Editing a minibinder against an Actinomycetes dienelactone hydrolase

A phenylalanine on one of the target's helices was the landmark of this site, with side chains from all three binder helices gathered around its ring. The target was a dienelactone hydrolase from Actinomycetes, and the binder was a 64-residue miniprotein. Every structure and effect described here was predicted, and none rests on a binding measurement.

Target sequence: MAEVLLFHHAQGLTSGVQEFAETLRGAGHTVHVPDLFDGHVFDDLEAGLAYAGEVGFGTVMGRGQQTVDTLPAALVYAGFSLGVLPAQMLAQTRPGARGALFYHSCVPTAEFDSPWPAGVPVQIHGMDADPFFAGEGDIDAARALVKETELAELFVYPGEQHLFADSSLSSYDPAAAQLLTERTLTFLAALR

Starting binder: MRPRRFVDEFKRLLAEYDDDSDEARRLLRDEFLIAMVRESGDSSDANIALFRWLFRQLYAEFRR

In silico complex, binder last:
């Protein structure tokens, strides 16, 4: 049984993200899924990024960070793409993290001016030909994290889709999403 | 209102660089980061990390 704080991607809190959260809840976990976009959901990445810029990226990030003010210290931080940024920042800087789950993105630990915390396991998942994850260097950050701690696992899937785990998007890959979900549930079940 | 222009700002900067060499990409990134820090008024490490990540996403989206 884990308590998970899950941050959505730049298209908003989609029904696919909500369904993923319900899958984890069905396995007995507590899952918090804050809506960083005030109920707005977008059909594509550009529209979602434009909305986030309209609100202010600092405001969106602050909404994510403020969520923890009412939550215990012992959390698993999870994120889809854009959502990895607050998840990774909190996992690295807020004491008590039990684990982290980064889907479709990862940034160098130096971006948050803190090493990866000792004893905190993490999984990073992404496709090998995803132009965002693989093409722009997030996979290199994930590989560096695997070298930094033996508690990091990088799962690379064949394909080119960004957000392949979101069942509401055209990028959805059911087979890859199922495997990602199984690995997530195994990870959560193994946490101490 | 004003943040809705950041995609337009990126596209404007991208149009100033008519090749995709590593040097041109680095210069574009640096100009984008300066513009975003100036626009936001926030030069914290977390915010700069966000803008570096954002640059990579926009570059991947629009350079294709």
């Amino acid at each position: 049984m884990a308590e998970v704080l899950l941050f959505h991607h730049a298209q908003g809190l989609t029904s696919g993200v909500q369904e993923f959260a319900e899958t984890l809840r069905g396995a007995g976990h507590t899952v918090h899924v804050p809506d960083l976009f005030d109920g707005h959901v977008f059909d594509d990445l550009e529209a979602g990024l434009a909305y986030a810029g309209e609100v202010g990226f600092g405001t969106v990030m602050g909404r994510g960070q403020q969520t923890v003010d009412t939550l215990p210290a012992a959390l698993v931080y999870a994120g889809f793409s854009l959502g990895v940024l607050p998840a990774q920042m909190l996992a690295q800087t807020r004491p008590g993290a039990r684990g982290a789950l980064f889907y479709h993105s990862c940034v160098p630990t130096a971006e948050f001016d803190s090493p990866w915390p000792a004893g905190v396991p993490v999984q990073i998942h992404g496709m090998d030909a995803d132009p965002f994850f693989a093409g722009e260097g997030d996979i290199d950050a994930a590989r560096a994290l695997v070298k930094e701690t033996e508690l990091a696992e990088l799962f690379v899937y064949p394909g080119e889709q960004h957000l392949f785990a979101d069942s509401s998007l055209s990028s959805y890959d059911p087979a890859a999403a199922q495997l990602l979900t199984e690995r997530t549930l195994t990870f959560l079940a193994a946490l101490r | 209102m004003r943040p809705r222009r950041f995609v337009d700002e990126f596209k404007r900067l991208l149009a100033e660089y008519d090749d995709d060499s590593d040097e041109a990409r680095r210069l574009l990134r640096d100009e984008f980061l300066i513009a975003m820090v100036r626009e936001s008024g926030d030069s914290s490490d977390a915010n700069i990390a966000l803008f570096r990540w954002l640059f990579r996403q926009l570059y991947a989206e629009f350079r294709r």

That phenylalanine, target F57, lay against binder F6, M36, L50 and L54. Nearby, binder W53 rested on target S81, L82 and L85 and hydrogen bonded to S105. The end of the binder's third helix covered target F132, and acidic target residues ringed the site: E46, E54, E111, D113, E136 and D138. Each edit below was made in the binder, and each mutant was compared with the working design, meaning the best one up to that point.

K11H, in the first helix, left predicted binding about the same. The lysine had formed a salt bridge with target E46, whereas the shorter, mostly uncharged histidine only grazed it. That bridge seemed to be worth little, and the starting design stayed in place.

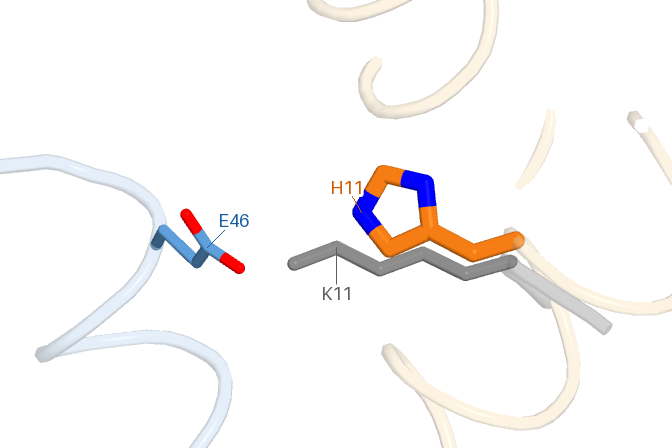
K11H beside target E46, with the old side chain in gray, the new one in orange and the target in blue. The close-ups each come from a single predicted structure, whose polar contacts are dashed; the text follows the consensus of the predictions, so the two can differ.

F6W+L50R was expected to be a weaker binder and was dropped. Binder F6 had lain across target L49, A50, G53 and F57, and binder L50, in the third helix, against target F57 and L85. The mutant could not be placed reliably on the target. A larger ring might have crowded the surface, or arginine might have brought charge into a greasy patch, but the two effects could not be separated.

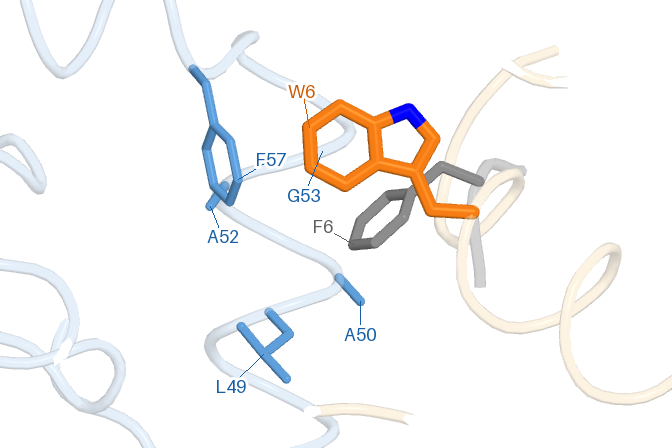
F6W with target L49, A50, A52, G53 and F57.

The calculation was indifferent to R4Q, in the binder's opening loop. Arginine had leaned on target E54 without a salt bridge, and glutamine just brushed target A50. The arginine appeared dispensable, but the edit offered no gain and was not kept.

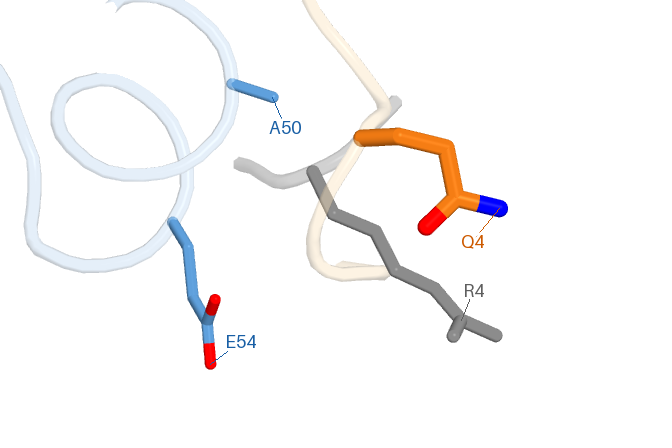
R4Q near target A50 and E54.

V7W+R25Y+Q57M+E61V also came out about level. Tryptophan sat on target E46 as valine had, the new methionine touched target L45 as well as F132, and the new valine stayed on F132. Binder F51 reached target F57, and R52 packed against target E111. Meanwhile, R25Y removed a salt bridge from the second helix to target E136, and binder K11 and F62 lost hold of target E46. Gains and losses may have cancelled, and none of the edits was retained.

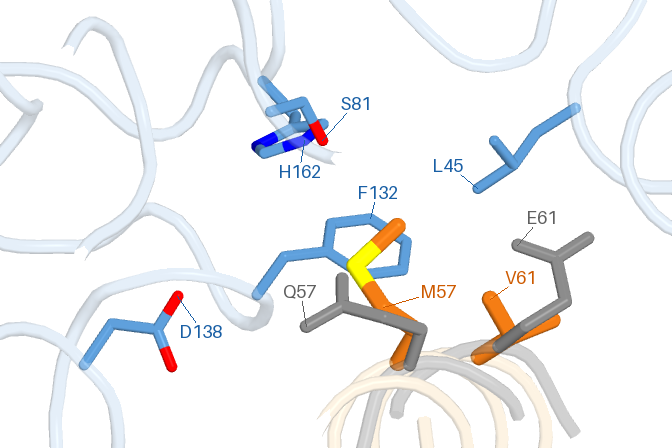
Q57M and E61V among target L45, S81, F132, D138 and H162.

R4Y+R29Y was favored by the calculation and became the working design. Binder Y4 gave up the arginine's contact with target E54 and only skimmed G53. Position 29, in the second helix, had no lasting contact with the target as either residue, and binder E61 slipped off target F132. These contacts did not explain the gain, and neither tyrosine could be credited alone.

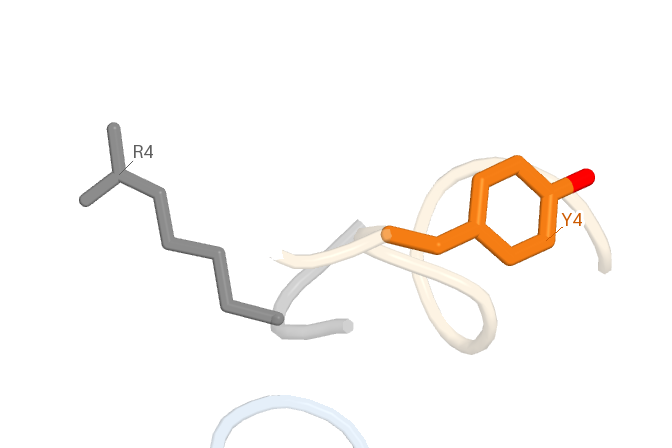
R4Y with the old binder laid onto the new pose and no target residue close enough to be drawn.

R52S+W53F+Q57Y+L58M, all in the third helix, was expected neither to help nor to hurt. Serine gave up the salt bridge to target E111. Phenylalanine kept the tryptophan's packing on target S81, L82 and L85, but lost target F132 and, having no ring NH, the hydrogen bond to S105. Tyrosine added packing on target L45 and H162 and hydrogen bonds to S81 and H162, while binder M58 and V7 settled on target L49. The new contacts may have paid for the lost ones, so this did not show that tryptophan was expendable. The working design was unchanged.

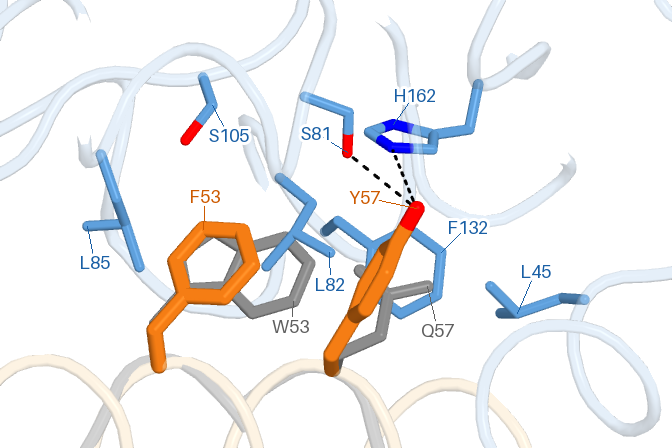
W53F and Q57Y with target L45, S81, L82, L85, S105, F132 and H162.

A49E was expected to be a much weaker binder and was discarded. This third-helix alanine had fitted against target E111 and F112, and with glutamate there the model found no dependable binding arrangement. The likely reason was a longer, negative side chain forced into a tight spot beside another carboxylate.

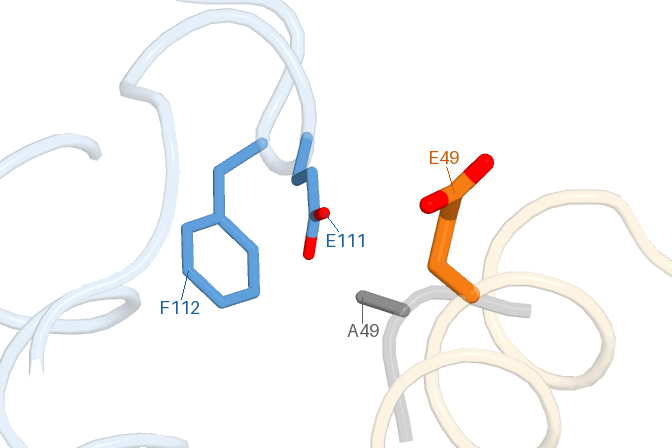
A49E next to target E111 and F112.

N47M was expected to help, and it was carried forward. The asparagine, early in the third helix, had made no persistent contact, whereas methionine lay on target F57 and G58. Glycine leaves room for a neighbor to approach the backbone, and a flexible, nonpolar side chain probably used that room to extend the packing around the phenylalanine.

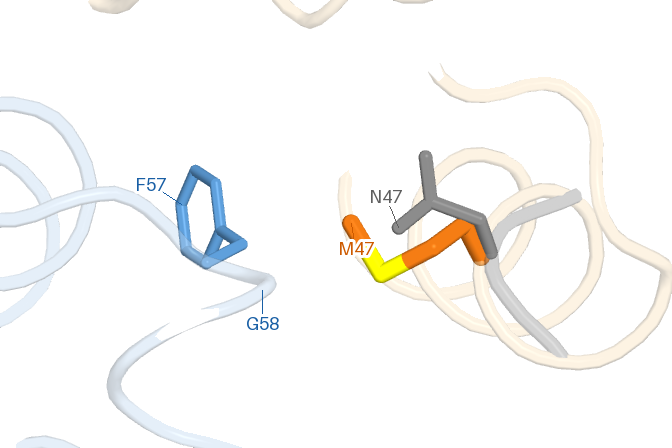
N47M over target F57 and G58.

With F6V, predicted binding hardly moved. The binder's ring had spanned target L49, G53 and F57, and valine kept only F57, while binder L54 picked up target L49. A large aromatic was apparently unnecessary here, perhaps because a neighbor covered some of the same surface. The working design kept F6.

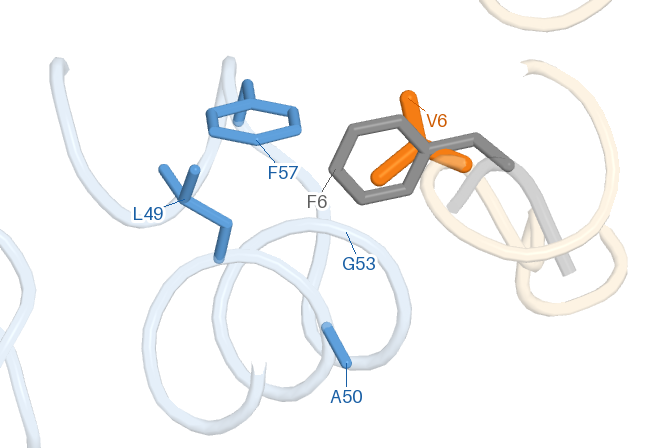
F6V with target L49, A50, G53 and F57.

The calculation strongly disfavored W53H+L54M, so it was set aside. Histidine still touched target L82, L85 and F132, but lost the packing on S81 and the hydrogen bond to S105. Methionine lay on target F57 as leucine had, and binder A49 came away from target E111. New contacts from binder F51, Q57 and L58 to target F57, S81 and L49, respectively, did not make up the difference. A smaller, more polar ring in a leucine-lined pocket was the more plausible culprit, although it was not tested alone.

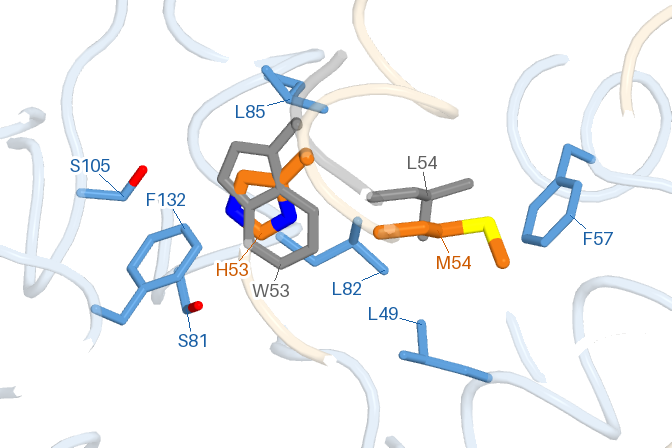
W53H and L54M among target L49, F57, S81, L82, L85, S105 and F132.

L50K+R56I+L58M+F62L was expected to hurt badly and went no further. Before these third-helix edits, binder L50 had rested on target F57 and L85, and R56 had lain on target F132 and E136 while pairing with D138. Binder L58 had grazed target L49, and F62 had touched target E46. The mutant had no trustworthy pose. Putting lysine in a nonpolar patch and removing arginine from an acidic one were both reasonable suspects.

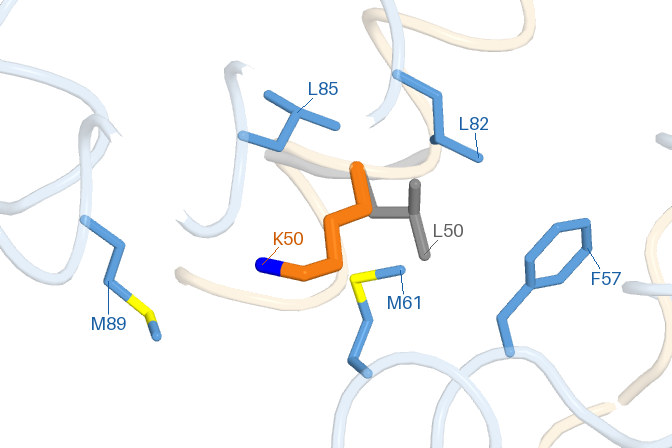
L50K laid onto the earlier design's pose, near target F57, M61, L82, L85 and M89.

L54V made no appreciable difference to the prediction and was not adopted. Valine reached target F57 just as leucine had, binder F51 joined it there, and binder L50 lost target L85. The position seemed able to take a smaller nonpolar residue.

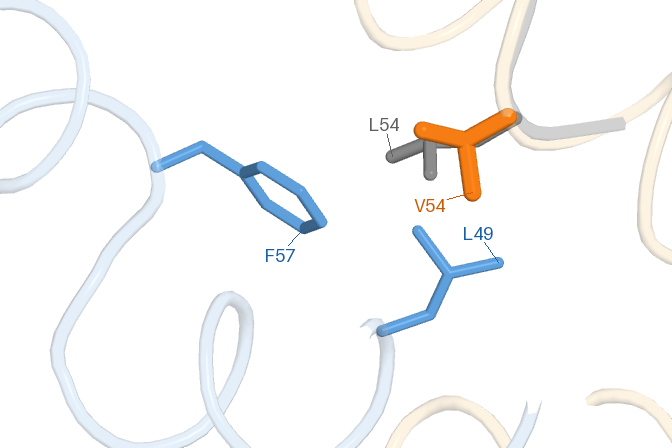
L54V beside target L49 and F57.

M36L+D45V+Y59K+F62L was heavily disfavored by the calculation and was dropped. Binder M36, in the second helix, had touched target F57. In the third helix, D45 had sat near the like-charged target D113, Y59 had brushed target E136, and F62 had rested on target E46. Although a possible repulsion was removed, the mutant could not be positioned with confidence, leaving the cause unclear. F62L had also appeared in an earlier poor mutant, but never by itself.

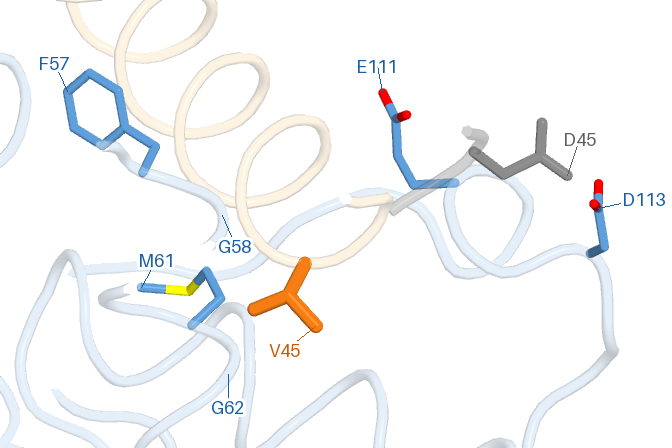
D45V laid onto the earlier design's pose, near target F57, G58, M61, G62, E111 and D113.

Q57N was expected to be a stronger binder and joined the working design. Glutamine had touched target L45 and F132, while the shorter asparagine touched only F132. Binder L54 and L58 now both packed on target L49, though M47 lost target G58. Shortening the amide may have let the helix sit better, but size alone was no rule, since methionine and tyrosine had been tolerated here alongside other edits.

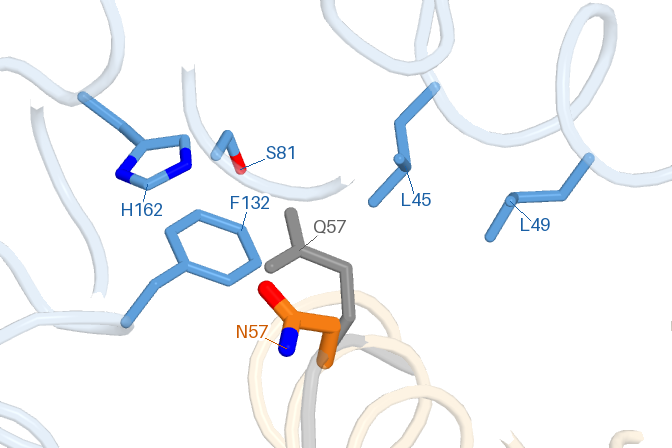
Q57N with target L45, L49, S81, F132 and H162.

The calculation favored F6V+D18P+L54V+E61I, and the whole set was carried forward. Binder V6 kept only target G53, V54 kept target F57 but not L49, and loop position 18 stayed clear of the target. Isoleucine touched target E46 and F132, where glutamate had touched L45 and F132. Binder Y4 gained a backbone-to-backbone hydrogen bond with target E54, M47 regained target G58, and L50 reached target M61. Binder V7 left target L49, and D8 no longer sat near the like-charged target E46. Replacing an acid with a nonpolar group on F132 made chemical sense, and proline might have stiffened the loop. F6V and L54V had each been neutral on an earlier design, however, and no single edit could claim the gain.

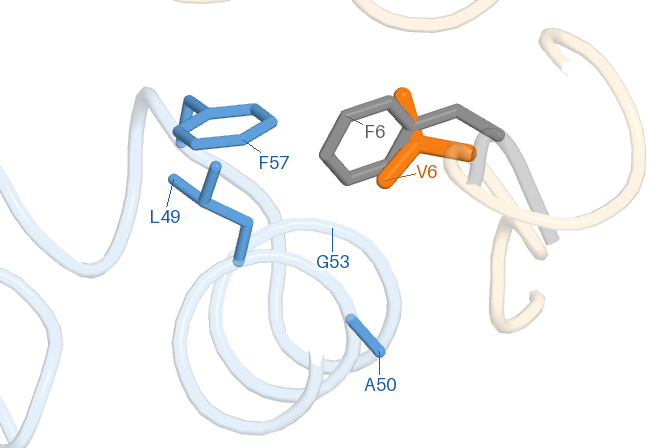
F6V against target L49, A50, G53 and F57.

R56M was expected to weaken binding sharply and was not kept. Arginine had packed on target E136, hydrogen bonded to its backbone and formed a salt bridge with target D138. Methionine preserved only the packing. Because this was a lone edit, it pointed clearly to the value of arginine's charged, hydrogen-bonding tip.

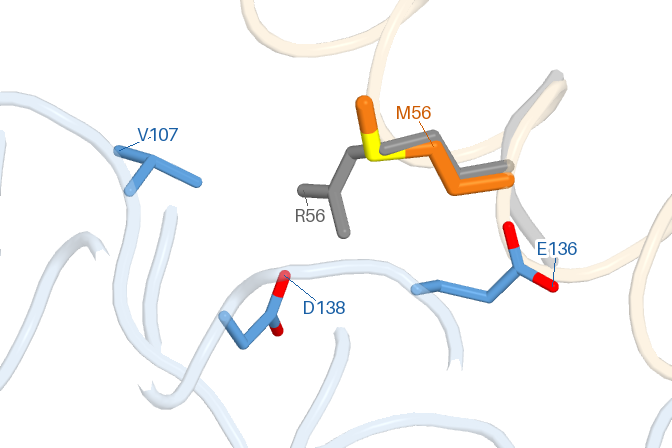
R56M with target V107, E136 and D138.

A49Y+F62N was also expected to be a far weaker binder and was rejected. Tyrosine touched target E111 but lost the alanine's contact with F112, and asparagine swapped packing on target E46 for a hydrogen bond. Elsewhere, the hydrogen bonds from binder Y4 to target E54 and from W53 to target S105 disappeared, as did the contact of V6 with target G53. Such scattered losses suggested that the binder had shifted. Crowding at binder position 49 would fit both this and A49E, though F62N could have contributed.

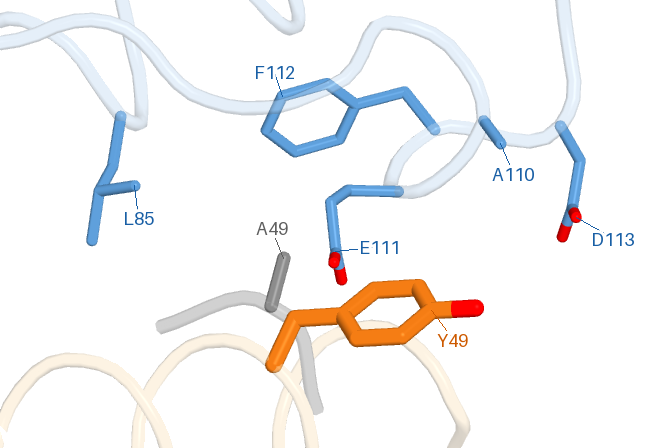
A49Y among target L85, A110, E111, F112 and D113.

E16G+D45P was neither favored nor disfavored, so the working design stood. Position 16, in the first helix, made no stable target contact either way. Proline packed against target D113 in place of the like-charged aspartate. Either that repulsion was minor, or any relief was offset by a cost such as putting glycine in a helix.

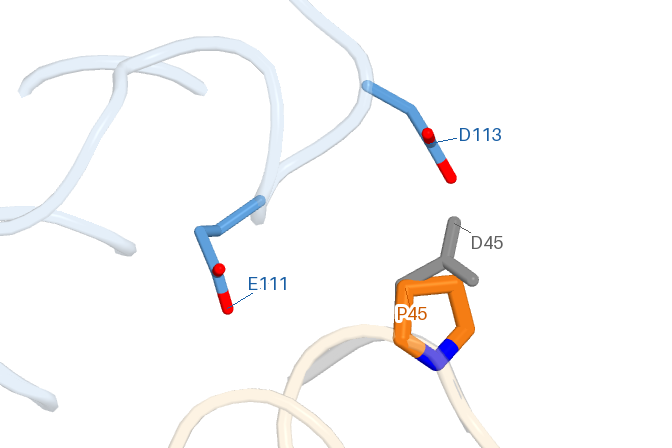
D45P near target E111 and D113.

The best design overall therefore carried R4Y+F6V+D18P+R29Y+N47M+L54V+Q57N+E61I. It was expected to be a much stronger binder than the starting design, and its interface was modelled with confidence.

Final binder: MRPYRVVDEFKRLLAEYPDDSDEARRLLYDEFLIAMVRESGDSSDAMIALFRWVFRNLYAIFRR

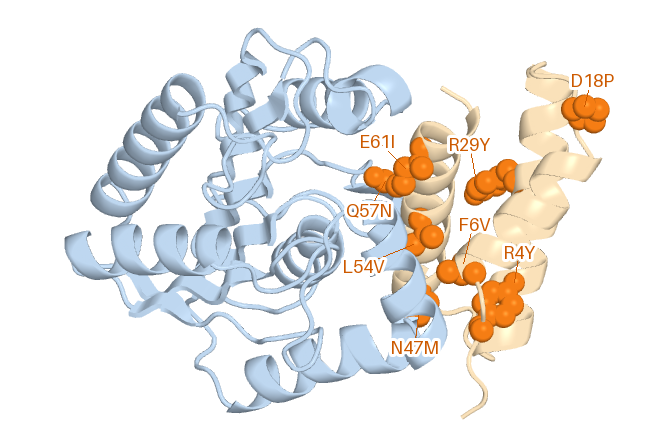
The final complex, with the target in pale blue, the binder in pale orange and the side chains that differ from the start as orange spheres.

The predictions favored a binder that surrounded target F57 with nonpolar side chains, here M36, M47, L50, F51 and V54, with methionine at binder position 47 a gain in its own right. They favored a large, hydrophobic aromatic at binder position 53 for the pocket of target S81, L82 and L85, and arginine at 56 for target E136 and D138. Alanine suited binder position 49, against target E111 and F112. Over target F132, asparagine was preferred to glutamine at binder position 57, and isoleucine at 61 was part of a favored set. Valine sufficed at binder positions 6 and 54, and the salt bridge from binder K11 appeared to matter little.

The clearest things to avoid, according to the predictions, were an acid at binder position 49 and the loss of arginine at 56. Bulk at 49, a positive charge at 50, histidine at 53 and replacement of binder F62 were also suspect, although each was seen only alongside other edits.